Target, a short-chain dehydrogenase (TIC 32, chloroplastic-like) from rosids, possibly one domain of the full protein: EVTQGIDGTGFTAIVTGASSGIGAETTRVLALRGVHVIMAVRNVDAGRSVKEAILKELPSAKIDVMELDLSSMASVRKFVLDYQSSALPLNLLM
Starting binder, a minibinder of 63 residues: MSELEKKFLEFYKILKKIDPDYQAGLFRDKKGNPIFIIEDYDEDDEESKKTFEKLLEIVKLLQ

Modelled complex:
Amino acid sequence: EVTQGIDGTGFTAIVTGASSGIGAETTRVLALRGVHVIMAVRNVDAGRSVKEAILKELPSAKIDVMELDLSSMASVRKFVLDYQSSALPLNLLM
Amino acid sequence: MSELEKKFLEFYKILKKIDPDYQAGLFRDKKGNPIFIIEDYDEDDEESKKTFEKLLEIVKLLQ
């Protein structure tokens, strides 16, 4: 329960390291406020476990898990391409 | 101060309470959508400095 009425609807947050304890709490807090959180993680399975735990508490949370390894430019480039394409397939398939 | 900037600052205060070392920036992607980019930055860690540079590349590519 929080007395601050911050509304994050319409915002997207990219949270690096989001499968860690601090990153998981950050994801939960932002998602509670309606922010669409992209969990940018090296281990997607760990990220999905955190996402599922949050969804049990916050069933309407908007969380996506995306792989990101900041030590790899190939991973960085793929992350950007996947992000940029995420809305287009839905609109184009209408 | 714009409404978007006011909301960012409120979220930034919350993030700093979780971890004082959090860094966050407010950006817009190519479609104009507001994006928070959030990183736990450790100034005493050389690896953290290198990953921060890579994060800046993500910002550049998204804009």
């Amino acid at each position: 329960e929080v007395t601050q009425g911050i509304d994050g609807t319409g915002f997207t947050a990219i949270v690096t390291g989001a499968s860690s304890g601090i990153g998981a709490e950050t994801t939960r807090v932002l998602a509670l406020r309606g922010v669409h959180v992209i969990m940018a993680v090296r281990n997607v399975d760990a990220g999905r476990s955190v996402k599922e735990a949050i969804l049990k508490e916050l069933p309407s949370a908007k969380i996506d898990v995306m792989e990101l390894d900041l030590s790899s430019m190939a991973s960085v480039r793929k992350f950007v391409l996947d992000y940029q394409s995420s809305a287009l397939p839905l609109n184009l398939l209408m | 101060m714009s409404e978007l900037e006011k909301k960012f600052l409120e979220f930034y205060k919350i993030l700093k309470k979780i971890d004082p070392d959090y860094q966050a920036g407010l950006f817009r992607d190519k479609k104009g959508n507001p994006i928070f980019i959030i990183e736990d930055y450790d100034e005493d860690d050389e690896e953290s400095k290198k990953t921060f540079e890579k994060l800046l590349e993500i910002v550049k590519l998204l804009q």

Where does the starting binder sit? It covers a mostly greasy surface on the target: the strand T12 to T16, flanked by a helix carrying I22, T26, V29, L30 and R33 and another carrying M73, V76, V80, Y83 and Q84. Loop residues I6, D7, F11 and L70 fill in the edges. The binder answers with three elements. Its first helix runs along target I6, F11 and T26, its second strand pairs backbone to backbone with the target strand, and its second helix lies over L70, V76 and V80.

How is any of this known? Every structure and every outcome here is computed; none of these binders has been made or tested, so all statements about binding are predictions. Each variant is compared with the incumbent, the best design so far, and replaces it only if it is predicted to do better.

What happens when the first helix and a nearby loop change together, I14->L/K30->Q? The variant ranks level with the incumbent in the predictions, so the starting design stays. Binder I14 sits against target I6; L14 turns to V29 and R33 instead. Q30 only grazes target Q84, where K30 has no lasting contact. Leucine and isoleucine are similar in size and greasiness, which may be why so little changes.

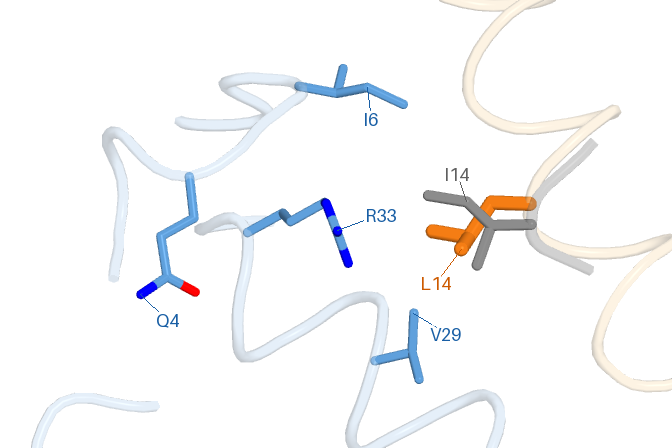
Close-up of I14->L, with the old side chain gray, the new one orange and target residues Q4, I6, V29 and R33 blue. Here and below, any dashes link polar atoms that lie close in one sampled model; a bond that most other predictions lack is treated as absent in the text.

What does F36->I do in the middle of the binder's second strand? It is expected to make a stronger binder, and it becomes the incumbent. I36 keeps everything F36 had: contact with target F11 and A13, and backbone pairing with T12 and I14. Around it, binder L26 now reaches target F11, K7 reaches I6 and I37 reaches I14, while L15 loses T26. A smaller side chain probably leaves its neighbors more room.

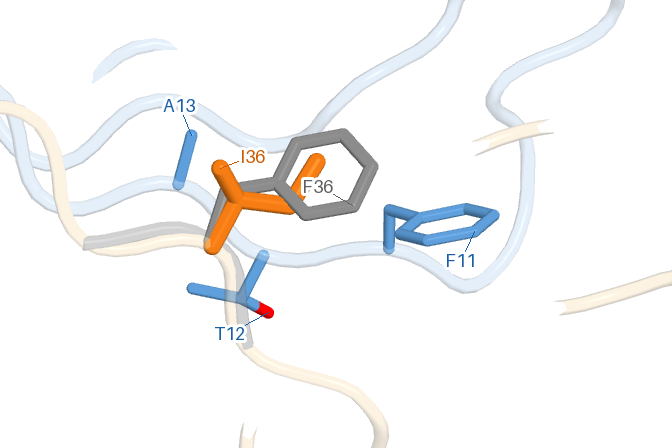
Close-up of F36->I beside target residues F11, T12 and A13.

And one position along the same strand, I37->L? This variant also ranks higher by the model, and L37 is carried forward. Both side chains rest on target I14. The differences are nearby, where binder I35 now touches T12 and L62 touches V80. The swap keeps a greasy side chain of the same size, so the gain probably lies in those neighbors rather than in new chemistry at 37.

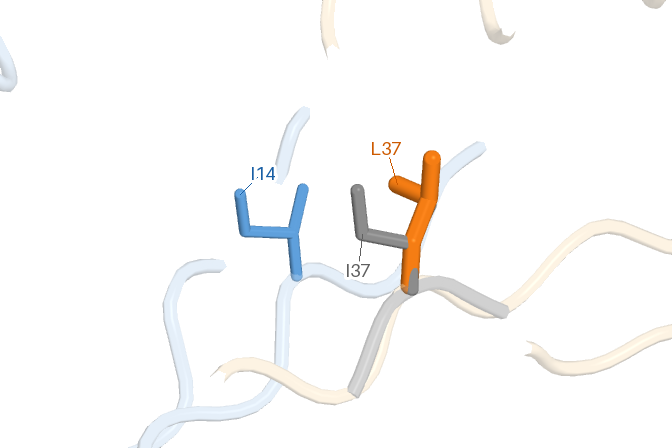
Close-up of I37->L beside target residue I14.

What if a first-helix aromatic shrinks while a strand residue becomes aromatic, F11->L/I35->Y? The pair is computed to be far less favorable, and the incumbent stays. Binder F11 lies among target I6, G8, L30, R33 and V35; L11 loses G8 and L30, though it picks up target F11. Y35 keeps T12 and I14 but loses Y83. K7's side-chain hydrogen bond to the D7 backbone and D29's bond to Y83 also vanish. Leucine is smaller than phenylalanine and may fill this pocket less well, but the two substitutions are not separated.

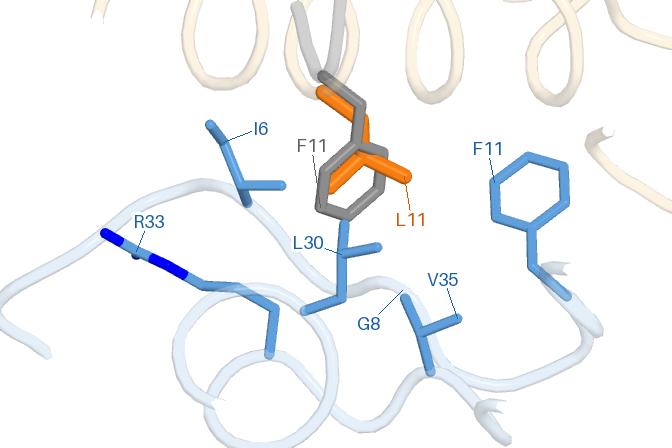
Close-up of F11->L beside target residues I6, G8, F11, L30, R33 and V35.

How does the binder take three substitutions spread over all its main elements, K7->Y/I38->L/E57->A? It is much less likely to bind, by the model, and the incumbent stays. Y7 swaps the hydrogen bond to D7 for contact with I6, and A57 drops E57's contact with M73. The largest change is at 38. I38 pairs its backbone with I14 and T16 and touches V15, whereas L38 pairs with L93 and touches M94, so the strand has moved to a different part of the target. Which substitution causes the move cannot be told from this variant.

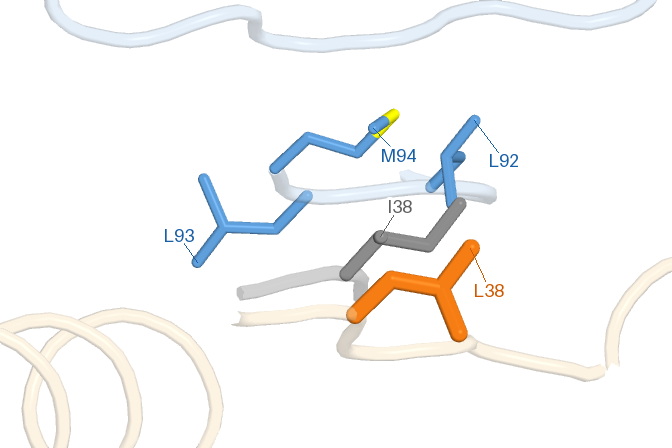
Close-up of I38->L, with the old binder laid onto the new pose, beside target residues L92, L93 and M94.

What follows from two changes within the first helix, E10->D/L15->F? The variant ranks lower in the predictions, and the incumbent stays. D10 still touches I6, as E10 does. F15 gains firm contact with T26 and L30, where L15 has only a light touch on T26. Elsewhere, I18 trades V29 for E25, and I38 loses V15. The larger ring may disturb its neighbors, though the shorter acid at 10 could also contribute.

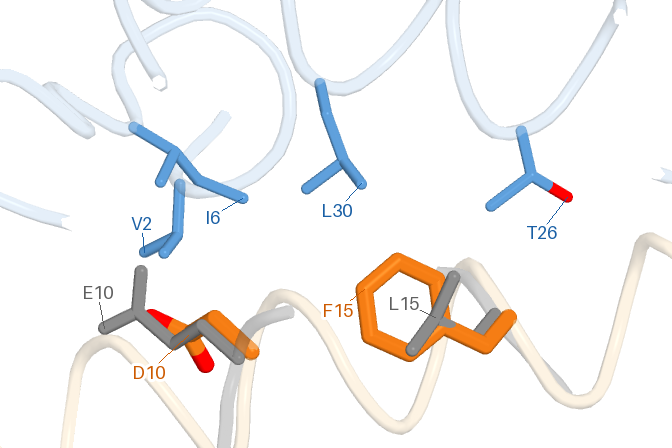
Close-up of E10->D/L15->F beside target residues V2, I6, T26 and L30.

Can a charge go into the first helix while the strand and second helix also change, I18->R/I35->A/E57->L? This variant is predicted to be a far weaker binder, and nothing is carried forward. The model cannot place it reliably, so it offers no new contacts to read. In the incumbent, I18 rests on T26 and V29, I35 on T12, I14 and Y83, and E57 on M73. Arginine puts charge where a greasy side chain sat, and alanine removes bulk; either could hurt, and the variant does not say which.

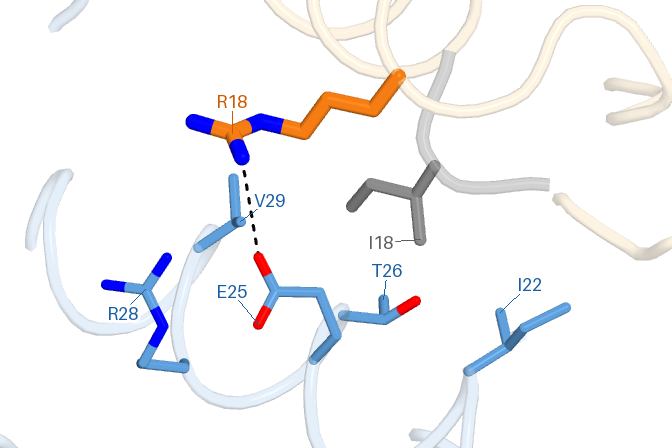
Close-up of I18->R beside target residues I22, E25, T26, R28 and V29.

What does I38->F do on its own? It scores far below the incumbent in the predictions, which therefore stands. I38 belongs to the strand pairing, its backbone bonded to I14 and T16 and its side chain against V15. With F38, no trustworthy placement emerges. Since this is a single substitution, the drop belongs to position 38, and the likeliest reason is that the bulkier ring does not fit in the space isoleucine uses.

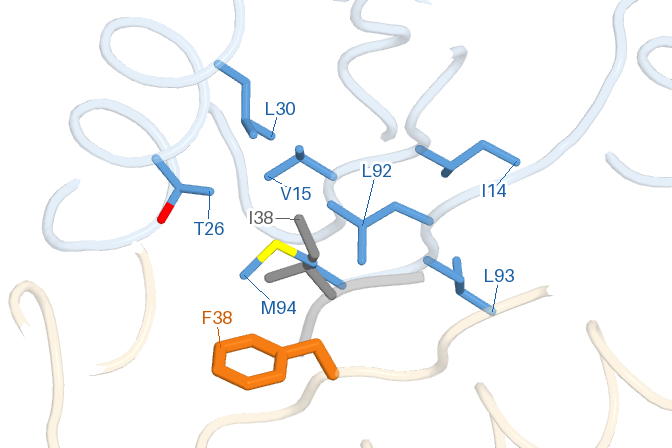
Close-up of I38->F beside target residues I14, V15, T26, L30, L92, L93 and M94.

What if the first helix loses both its lysine at 7 and its aromatic at 11, with a loop change besides, K7->V/F11->S/K30->Q? The result is expected to be a much weaker binder, and the incumbent stays. Again the model finds no dependable placement. K7 normally bonds to the D7 backbone and touches target F11, while binder F11 fills the space between I6, L30 and V35. Valine cannot make that hydrogen bond, and serine is small and polar, so both losses are plausible causes.

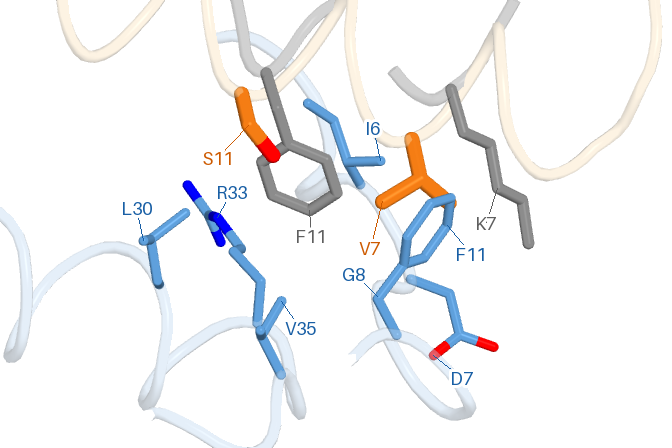
Close-up of F11->S/K7->V, with the variant laid onto the earlier design's pose, beside target residues I6, D7, G8, F11, L30, R33 and V35.

How about K7->E/K54->Q/L62->V, which alters both helices? It is computed to be far less favorable, and the incumbent stays. E7 still touches target F11 but loses the bond to D7, and it places a negative charge near an acidic residue. Q54 keeps L70 and V76 but loses M73 and K54's side-chain bond to the L70 backbone. V62, smaller than leucine, keeps V80 and loses Y83. Each change gives something up, and their shares cannot be separated.

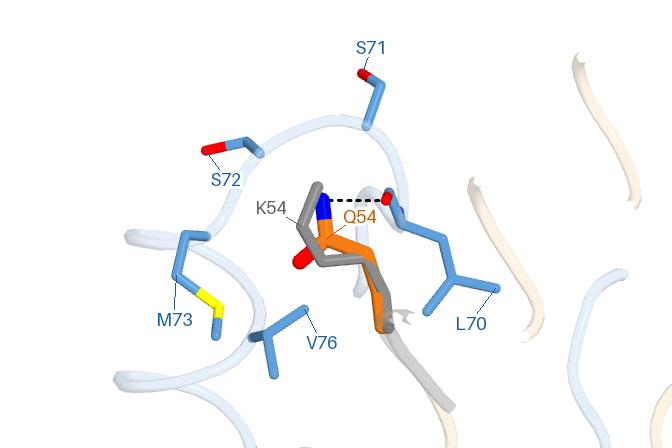
Close-up of K54->Q beside target residues L70, S71, S72, M73 and V76.

If position 62, near the end of the second helix, is made larger, L62->F, what then? The variant is less likely to bind, by the model, and L62 remains. F62 keeps V80 and Y83 and even adds I14, but I58, on the same helix, loses L68. More contact at one residue does not mean a better interface; the bulky ring may be crowding its surroundings.

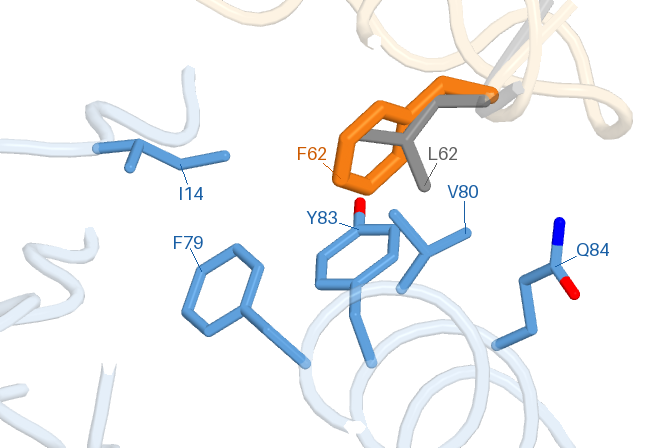
Close-up of L62->F beside target residues I14, F79, V80, Y83 and Q84.

What becomes of D19->L/L61->I, one change in the loop after the first helix and one late in the second? It ranks far lower in the predictions, and the incumbent stays. D19 rests on I22; L61 touches V80 and its backbone bonds to Q84. The variant has no reliable placement, so its contacts explain nothing, and neither substitution can be blamed alone.

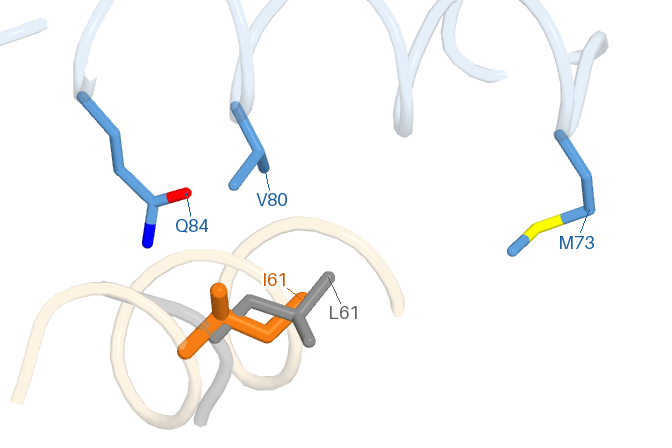
Close-up of L61->I beside target residues M73, V80 and Q84.

What does T51->E do near the start of the second helix? It is expected to be a stronger binder, and E51 is carried forward. Both side chains touch L70, and the one recorded gain is binder L55 reaching T16. That is a thin basis for the improvement, and the contacts do not really explain it.

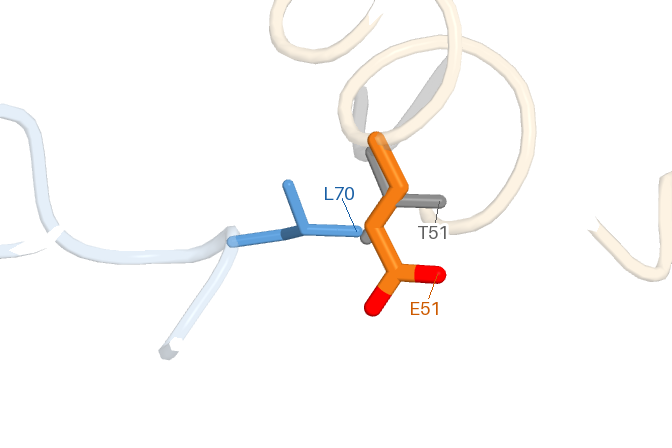
Close-up of T51->E beside target residue L70.

And if that position flips its charge while the first helix gains an acid, L4->E/E51->R? The variant scores above the incumbent in the predictions and replaces it. E4 still touches target F11, and R51 still touches L70. E39 gains a hydrogen bond to T16, while L55 loses its contact there. Since acid and base have each accompanied a gain at 51, charge sign alone is a poor explanation, and the pair is not separated.

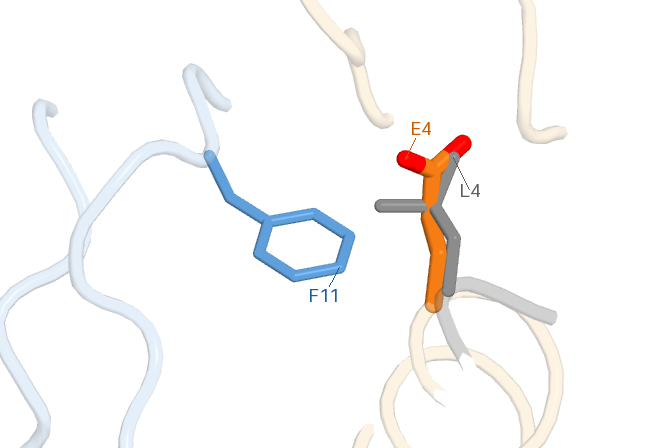
Close-up of L4->E beside target residue F11.

What about D19->N/Q23->E, in the loop and first strand? It ranks higher by the model and becomes the incumbent. N19 stays on I22, just as D19 did, without the negative charge. Position 23 has no lasting contact with the target before or after. The contacts therefore leave the improvement unexplained.

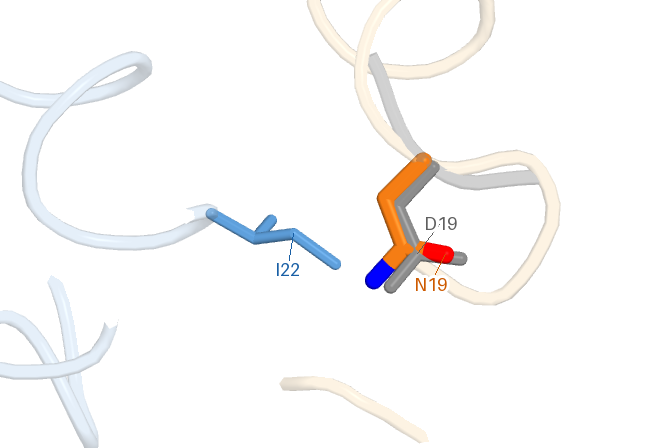
Close-up of D19->N beside target residue I22.

What do three neighboring changes at the far end of the second strand do, L37->S/E39->I/D40->E? They are computed to be favorable together, and all three are carried forward. The contacts mostly point the other way: S37 only skims I14, I39 gives up E39's hydrogen bond to T16 for light touches on T16 and L70, and E40 lightly meets T16 and I22. I35 also loses Y83, K54 its bond to L70, and L55 its contact with L70. The predicted gain has no clear source in this interface.

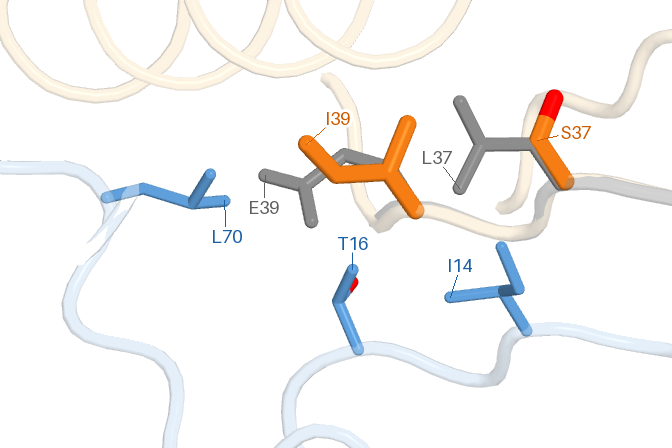
Close-up of E39->I/L37->S beside target residues I14, T16 and L70.

Which design ends up on top? It is this last incumbent, predicted to bind far better than the start and carrying E4, N19, E23, I36, S37, I39, E40 and R51.

Best design: MSEEEKKFLEFYKILKKINPDYEAGLFRDKKGNPIISIIEYDEDDEESKKRFEKLLEIVKLLQ

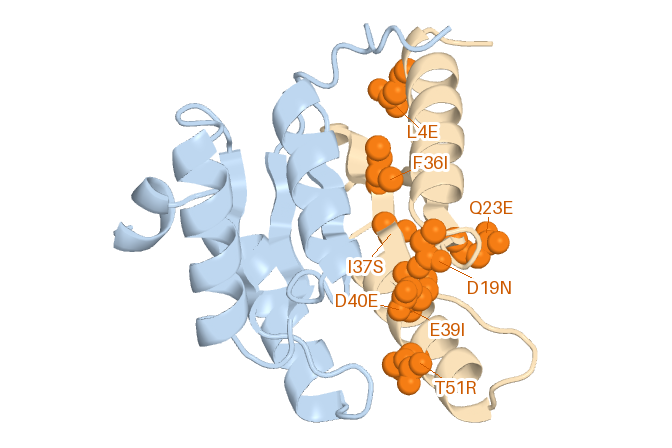
The whole final complex, target pale blue and binder pale orange, with the side chains that differ from the start as orange spheres.

So what does this target want from a binder? The predictions favor a strand that pairs with T12 to T16, with isoleucine at 36 and 38. At 36 it beats phenylalanine directly; at 38 phenylalanine alone is far worse, and leucine appears only in a poor combination. They also favor leucine at 62, since phenylalanine alone does worse and valine fares badly in company.

Which other positions look worth protecting? Phenylalanine at 11, among I6, L30 and V35, and lysine at 7, bonded to D7: every replacement tried sits in a far weaker variant, though always alongside other changes. The same doubt covers greasy I18, I35 and L61, and K54.

Where is there freedom? Position 51 accepts either charge beside L70, position 4 accepts glutamate beside target F11, and 19 accepts asparagine on I22. Position 37 does well as leucine and, in company, as serine.

What is best avoided? The predictions warn against oversized rings at 38 and 62, and, less certainly, against charge at 18, an acid at 7 near D7, or a small polar residue at 11. They also warn against judging a design by its contacts alone, because several of the predicted gains have no visible cause there.